Edits to an antibody Fv against a Burkholderiaceae N-acetyltransferase domain

A phenylalanine on a beta strand marks the site on the target, an N-acetyltransferase domain-containing protein from Burkholderiaceae. Around it lie glutamates, prolines and a short helix. All structures and outcomes here are model predictions rather than experimental results.

Target: MRVLVFKDRCDRVIQIELDVDCTRAVAYHHGEPVGELGIEIDASGADGSASLANLFVEPAYRRSGIAHTMLTYASREIGHSINVDRPSSHGSPEFESLCRCLAVEGAVIFN

Starting Fv: VH: QVQLTESGPGLVAPSQSLSITCTVSGFSLSEYIVHWVRQPPGKGLEWLVVIEYDGEQDYNSALKSRLSISKDNSKSQVFLKMNSLQTDDTAMYYCARKSGLAYWGQGTTLTVSS VL: DIELTQSPATLSVTPGDSVSLSCRASQSINGMLHWYQQKSHESPRLLIKYASRLESGIPSRFSGSGSGTDFTLSINSVETEDFGMYFCQQAYEYPFTFGGGTKLEIK

Here is the predicted structure of the unmutated complex.
């Protein structure tokens, strides 16, 4: 279990727990889950190929940097950018803006 | 120990206004989100409104014109107001905290009757 | 608004039976669905959050599954204290919405 602790934009102390395989991260506030990231690793394809499987953050915790931090942390621990499929995208302007920002930073690849 | 307690008028005549108070303890209203939910007798749950930790508010679409919510962080109180009450507003009114709504008050009954 | 449709409206079972309750969303809500139990004259009790995460203190015979639009609450070997109402609730976007409920009753 890998752990990152940070303050979000609303000054809340958030703990992200990433599993050893880097396939699931959960964000906690006061020990309660407030968001989750799922990643699929394709061991049979290109080395370290990683794709976004799911991402959600509770409405009260959105736009505070939690989703950005989960994806950045996971990408760094995997050692690769995380692929995001446009046909499977969740369609919100906020999600697209997040992915563009992360793509500039190298944490995400839009396919 | 997290606790929420609703208090309200019990019986109200039609066309009048409702004011219900949720008093909380064991957490700060500046850090947590409080929701209001109602349940008519023998029926399902209907989400009404949320006040976020920073005071932002979101409302049930059908009831938005009649609802308002506010809070007083220093008194640990959240206030629900509903205008233009009708008999179909008769319900148990609950306040609840946190994603997943893990902490609920015991509820307060509102009856709207002549 | 996101509509949640629960089925069946009523399940009549004998203690020891295993049951599944369905909740279907009108659009994808990812995994942001919660399940509640409510017994007569009580406040709702959170059982499952985020489709499959069992709340602390809830017996392991309860489990949840699903993502997207189709979700299931399962009770393995129903006990007499399990009879009551079950509601699903989406937490994906405001306004939050509840399903109409499933009544679990003794046969």
């Amino acid at each position: 279990m890998r752990v990152l602790v940070f303050k979000d934009r609303c000054d809340r102390v958030i703990q992200i727990e990433l599993d050893v395989d880097c396939t699931r991260a959960v964000a906690y506030h006061h020990g309660e889950p407030v968001g989750e990231l799922g990643i699929e690793i394709d061991a049979s394809g290109a080395d370290g190929s990683a794709s976004l499987a799911n991402l959600f953050v509770e409405p009260a915790y959105r736009r505070s940097g939690i989703a950005h931090t989960m994806l950045t942390y996971a990408s760094r621990e995997i050692g690769h950018s995380i692929n995001v499929d446009r046909p499977s995208s969740h369609g919100s302007p906020e999600f697209e803006s997040l992915c563009r920002c992360l793509a500039v930073e190298g944490a995400v690849i839009f396919n | 120990q997290v606790q929420l307690t609703e208090s309200g008028p019990g019986l109200v005549a039609p066309s009048q206004s409702l004011s219900i108070t949720c008093t909380v303890s064991g957490f700060s209203l500046s850090e947590y989100i409080v929701h209001w939910v109602r349940q008519p007798p023998g029926k399902g749950l209907e989400w009404l409104v949320v006040i976020e930790y920073d005071g932002e508010q979101d409302y049930n679409s059908a009831l938005k014109s009649r609802l308002s919510i506010s809070k007083d962080n220093s008194k640990s109180q959240v206030f629900l107001k509903m205008n233009s009450l009708q008999t179909d507003d008769t319900a148990m009114y609950y306040c609840a905290r946190k994603s997943g709504l893990a902490y609920w008050g015991q509820g307060t009954t509102l009856t709207v009757s002549s | 608004d996101i509509e949640l449709t629960q089925s069946p409206a009523t399940l009549s079972v004998t203690p020891g039976d295993s049951v599944s309750l369905s909740c279907r969303a009108s659009q994808s809500i990812n995994g942001m669905l919660h399940w509640y139990q409510q017994k007569s004259h009580e406040s709702p009790r959170l059982l499952i959050k985020y489709a499959s995460r069992l709340e602390s203190g809830i017996p392991s015979r309860f489990s949840g599954s699903g993502s997207g639009t189709d979700f299931t609450l399962s009770i393995n070997s129903v006990e007499t204290e399990d009879f009551g109402m079950y509601f699903c609730q989406q937490a994906y976007e405001y306004p939050f919405t509840f399903g109409g409920g499933t009544k679990l009753e003794i046969k």

Numbering is sequential along each chain, and binder residues are labelled heavy or light. The heavy chain initially meets target C10, R12, H30, E32, E58 and A60, while the light chain covers target P33, F56 to P59, and R62. Each trial is compared with the template, the best design up to that point.

In trial 1, heavy A102P is predicted to make the Fv bind better. The CDR-H3 alanine has no steady contact, and proline only grazes target E32, so the gain may come from a stiffer loop. This variant becomes the template.

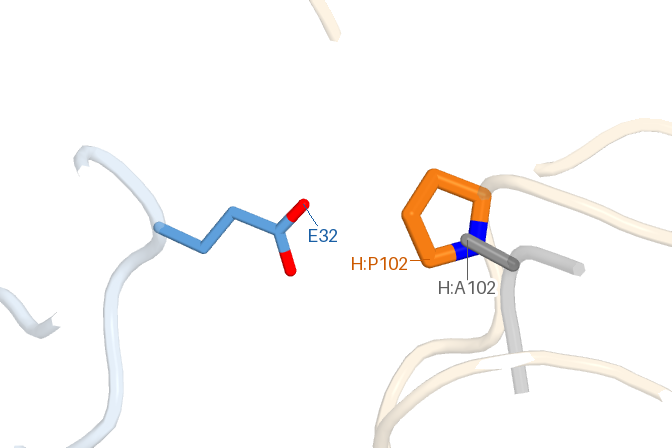
Heavy A102P near target E32, with the old side chain gray, the new one orange and target residues blue. In every panel, a dashed line is a polar contact in that particular model; a bond that most other predictions lack is treated as absent in the text.

In trial 2, the heavy R97E/light Y94N complex is modelled as binding far less tightly. The edits put an acid where heavy R97 forms a salt bridge with target E32, and remove the light Y94 ring from target P59. No reliable pose emerges, and either edit could be responsible.

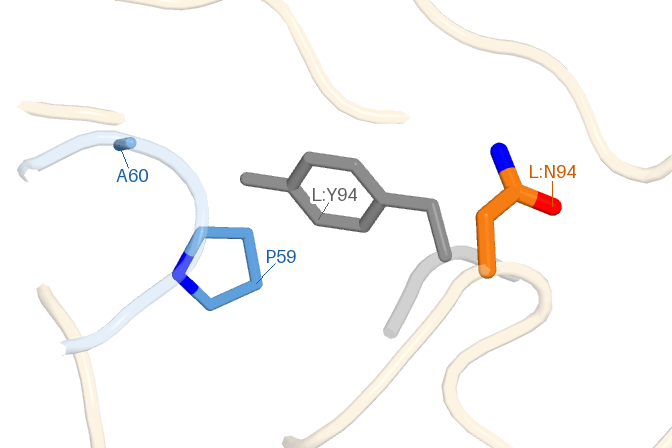
Light Y94N, overlaid on the earlier pose, with target P59 and A60.

In trial 3, light G31F/A91S should bind much less avidly. Light G31 sits at the edge of target F56, and light A91 brushes target P59 and R62. Larger side chains may crowd these spots, but the variant's placement is too uncertain to tell.

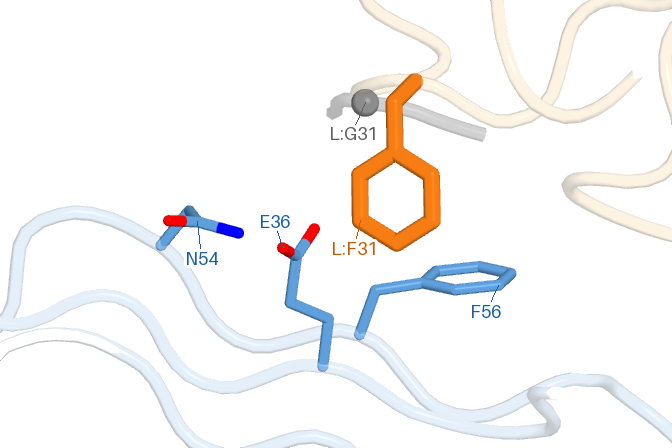
Light G31F with target E36, N54 and F56.

In trial 4, the model suggests that light Y50D sharply lowers affinity. This CDR-L2 tyrosine lies against target P33, F56 and E58, hydrogen bonding to E58 and the P33 backbone. Aspartate gives no dependable pose, plausibly because it removes the ring and brings negative charge near target E58.

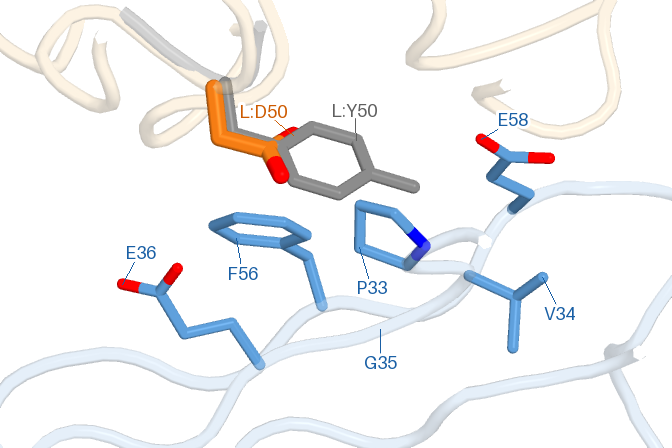
Light Y50D, overlaid on the earlier pose, with target P33, F56 and E58.

In trial 5, heavy Y53K is predicted to make binding much worse. The CDR-H2 tyrosine rests against target R12, which a lysine might repel, although the variant's own pose is unresolved.

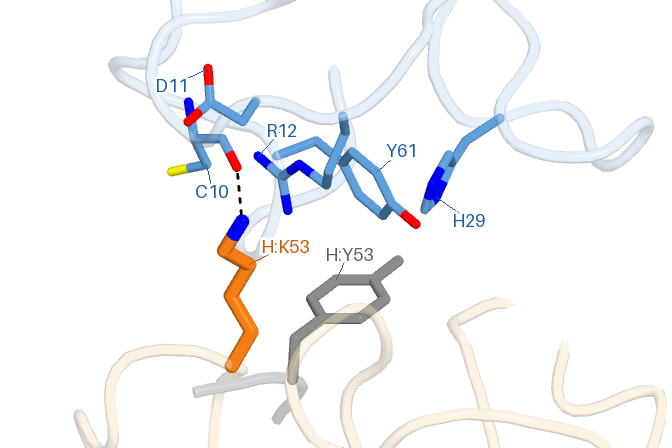
Heavy Y53K with target C10, R12 and Y61.

In trial 6, the heavy Y32N/light Y94H complex is computed to be far weaker. Heavy Y32 leans on target H30 and light Y94 on target P59. Both give way to smaller, more polar residues, and no convincing pose remains to separate their effects.

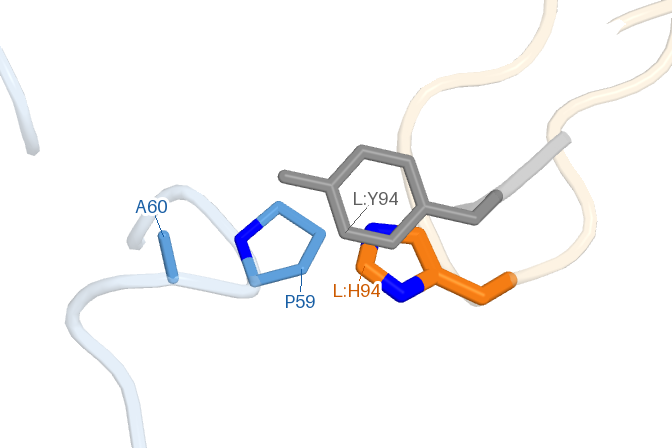
Light Y94H with target P59 and A60.

In trial 7, heavy E31Q/light Y94R should bind far less avidly. Heavy E31 loses its charge beside target H30, and a flexible cation replaces the tyrosine on target P59. The pose is again uncertain. Light Y94 is the common factor in trials 2, 6 and 7, though it is never edited alone.

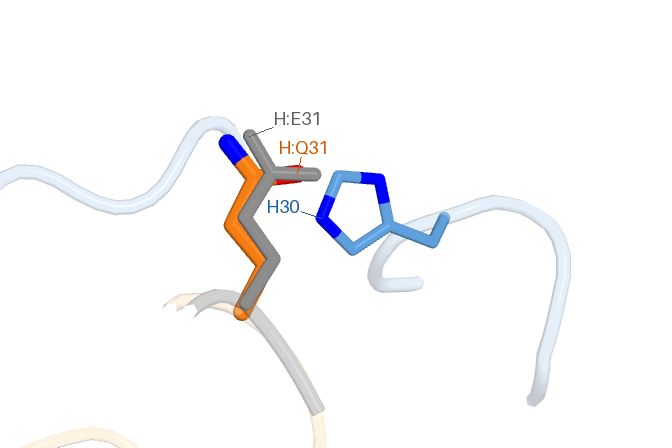
Heavy E31Q, overlaid on the earlier pose, with target H30.

In trial 8, light R53T probably lowers affinity, according to the model. Although close to the like charge of target R24, the arginine contacts target P33 and forms a salt bridge with target E36. Threonine yields no trustworthy pose, suggesting that these contacts outweigh the repulsion.

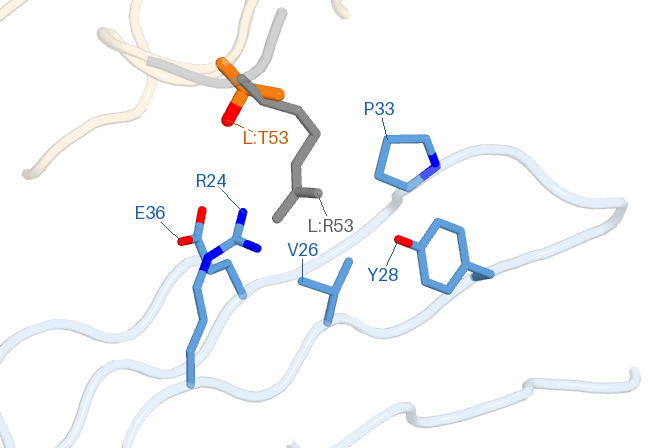
Light R53T with target R24, P33 and E36.

In trial 9, heavy Y103S/light Y50H is predicted to bind about as well as the template, which is kept. Histidine preserves the packing against target P33, F56 and E58 and the hydrogen bond to E58. It also reaches target V34 but loses the backbone bond to P33. Serine drops a marginal contact with target E32, which trades its salt bridges to heavy R97 and K98 for one to light K49.

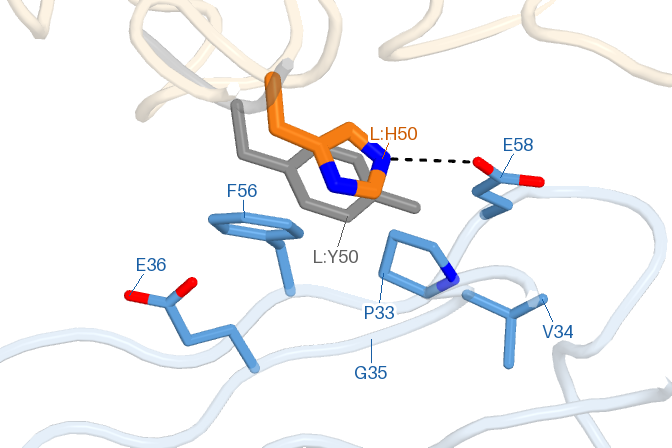
Light Y50H with target P33, V34, F56 and E58.

In trial 10, the light Y50M complex is modelled as much less tight, with no settled pose. Methionine is hydrophobic but lacks the flat ring and hydrogen bond donor shared by tyrosine and histidine, which appear to suit the surface around target P33, F56 and E58.

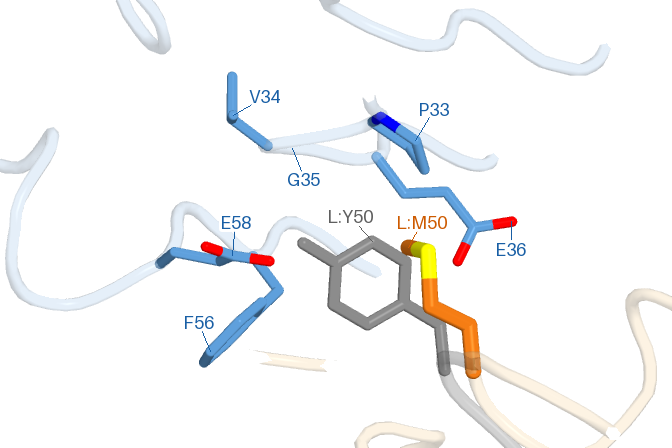
Light Y50M with target P33, F56 and E58.

In trial 11, heavy Y103F/light N30D should bind about as avidly as the template, and is not adopted. Phenylalanine loses the faint contact with target E32. Aspartate gives up the asparagine's hydrogen bond to the target L55 backbone and only skims L55 and F56. Neither lost contact seems essential.

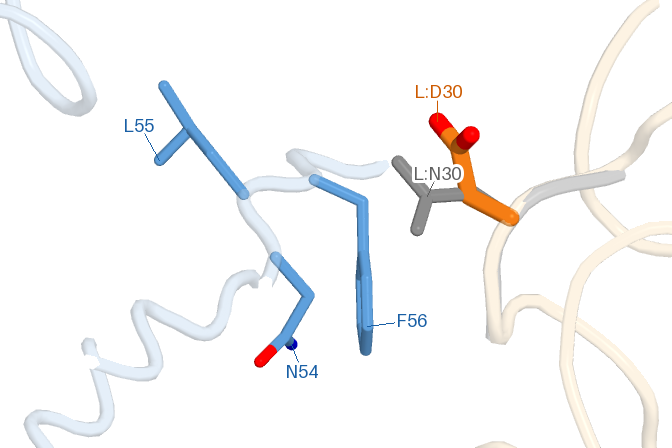
Light N30D with target N54, L55 and F56.

In trial 12, the model indicates that heavy Y53V/S99R greatly reduces affinity. Valine removes the ring from target R12, and arginine replaces a small serine lying against target E58. Despite its complementary charge, arginine may be too large, but the pose is unreliable and the edits are not separated.

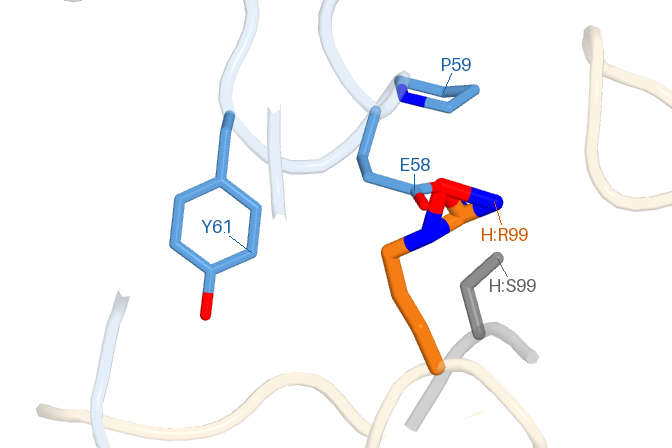
Heavy S99R with target E58, P59 and Y61.

In trial 13, heavy Y32H/light M32L is predicted to improve binding. Histidine keeps the contact with target H30, while leucine retains only target F56 of methionine's partners F56, V57 and E58. Heavy E31 gains a hydrogen bond to target H30, and light Y50 gains bonds to the target V34 and G35 backbone. The pair may seat the Fv better, and both edits enter the template.

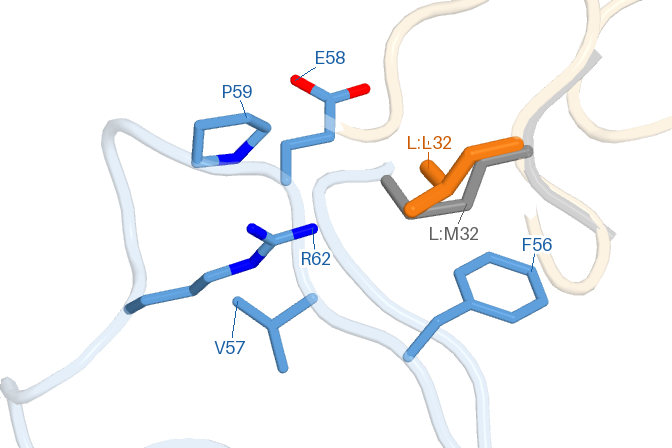
Light M32L with target F56, V57 and E58.

In trial 14, the heavy I33T/Y53G complex is computed to be about as tight as the template, which stands. Threonine loosens the contact with target A60, and glycine abandons target C10 and R12, including a hydrogen bond to R12. Heavy Y103 gains a hydrogen bond to target E32. The ring thus appears dispensable, so its loss alone is unlikely to explain trials 5 and 12.

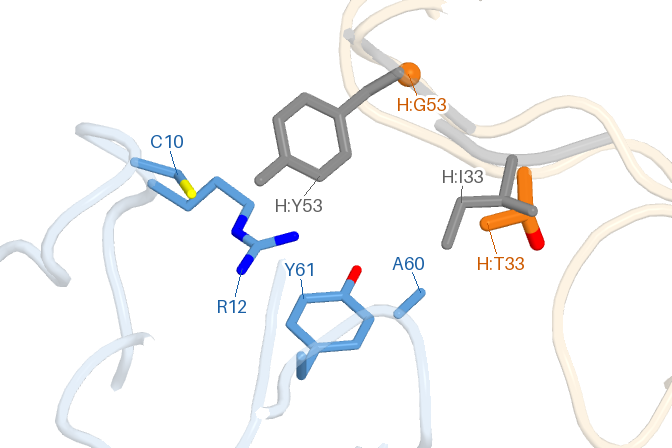
Heavy Y53G and I33T with target C10, R12 and A60.

In trial 15, heavy L101R should bind much less avidly. Arginine keeps the leucine's contact with target E32 and adds a hydrogen bond through its backbone, but the heavy R97 salt bridge to E32 disappears, as does light Y50 packing against target G35. Another cation may crowd the region, though the contacts do not clearly explain so large a drop.

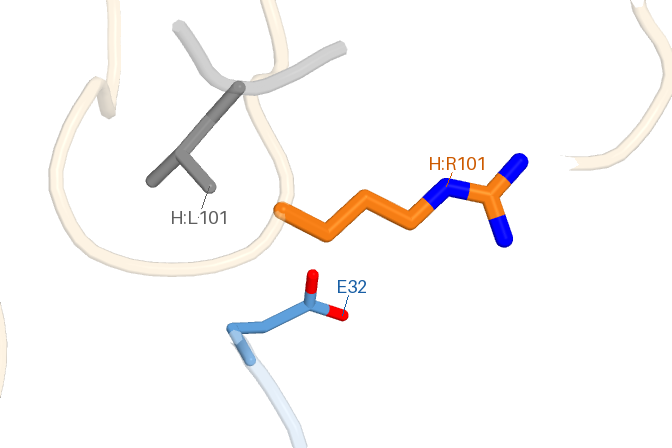
Heavy L101R with target E32.

In trial 16, heavy R97G probably leaves modelled affinity unchanged, and the template stays. The salt bridge to target E32 and the heavy E31 hydrogen bond to target H30 are lost, while heavy S99 gains a hydrogen bond to target E58. The bridge seems expendable, so its loss alone is a poor explanation for trials 2 and 15.

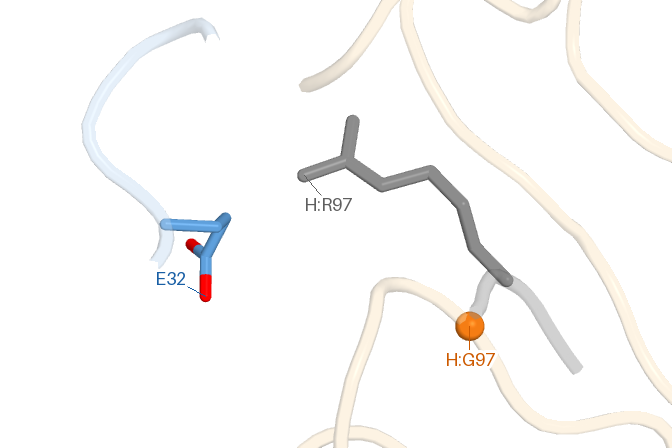
Heavy R97G with target E32.

In trial 17, light N30T/A91G is predicted to strengthen binding. Threonine stays against target F56 without the hydrogen bond to the target L55 backbone, and glycine, like alanine, just brushes target P59 and R62. Light K49 gains a hydrogen bond to the target P33 backbone. Smaller residues may let the light chain settle, though neither edit can be credited alone. Both are carried forward.

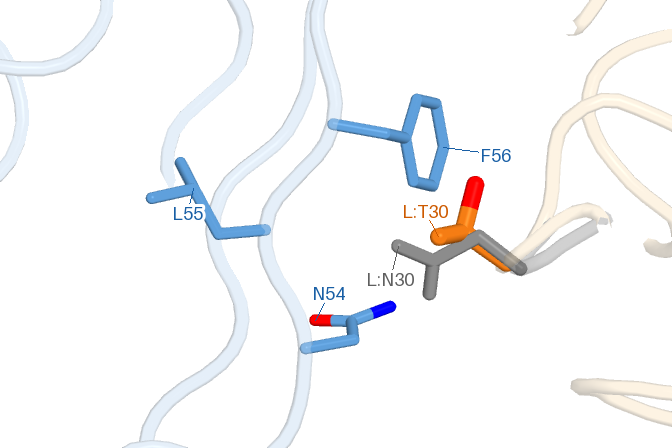
Light N30T with target N54, L55 and F56.

The best design combines heavy Y32H/A102P with light N30T/M32L/A91G. It has a confidently modelled interface and is predicted to bind far better than the starting Fv.

Final Fv: VH: QVQLTESGPGLVAPSQSLSITCTVSGFSLSEHIVHWVRQPPGKGLEWLVVIEYDGEQDYNSALKSRLSISKDNSKSQVFLKMNSLQTDDTAMYYCARKSGLPYWGQGTTLTVSS VL: DIELTQSPATLSVTPGDSVSLSCRASQSITGLLHWYQQKSHESPRLLIKYASRLESGIPSRFSGSGSGTDFTLSINSVETEDFGMYFCQQGYEYPFTFGGGTKLEIK

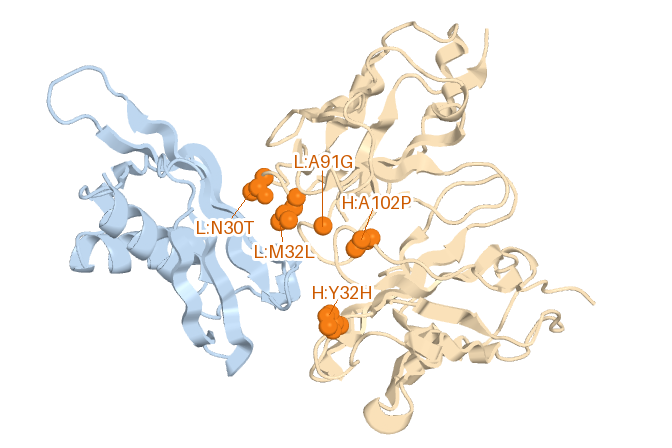
The final complex, with the target pale blue, the binder pale orange and side chains that differ from the start as orange spheres.

Against this target, the predictions favor a hydrogen-bonding ring at light 50, over target P33, F56 and E58, rather than aspartate or methionine. They support arginine at light 53 beside target P33 and, less directly, tyrosine at light 94 on target P59. Compact residues suit the rim, with threonine at light 30 and leucine at light 32 against target F56, and glycine at light 91. In the heavy chain, the favored design has histidine at 32 against target H30 and proline at 102, while the side chains at heavy 53, 97 and 103 appear less important. Although the site is rich in glutamate, the predictions argue against adding positive charge indiscriminately: lysine at heavy 53 and arginine at heavy 101 each fare poorly alone, as do the paired edits that put arginine at heavy 99 or light 94.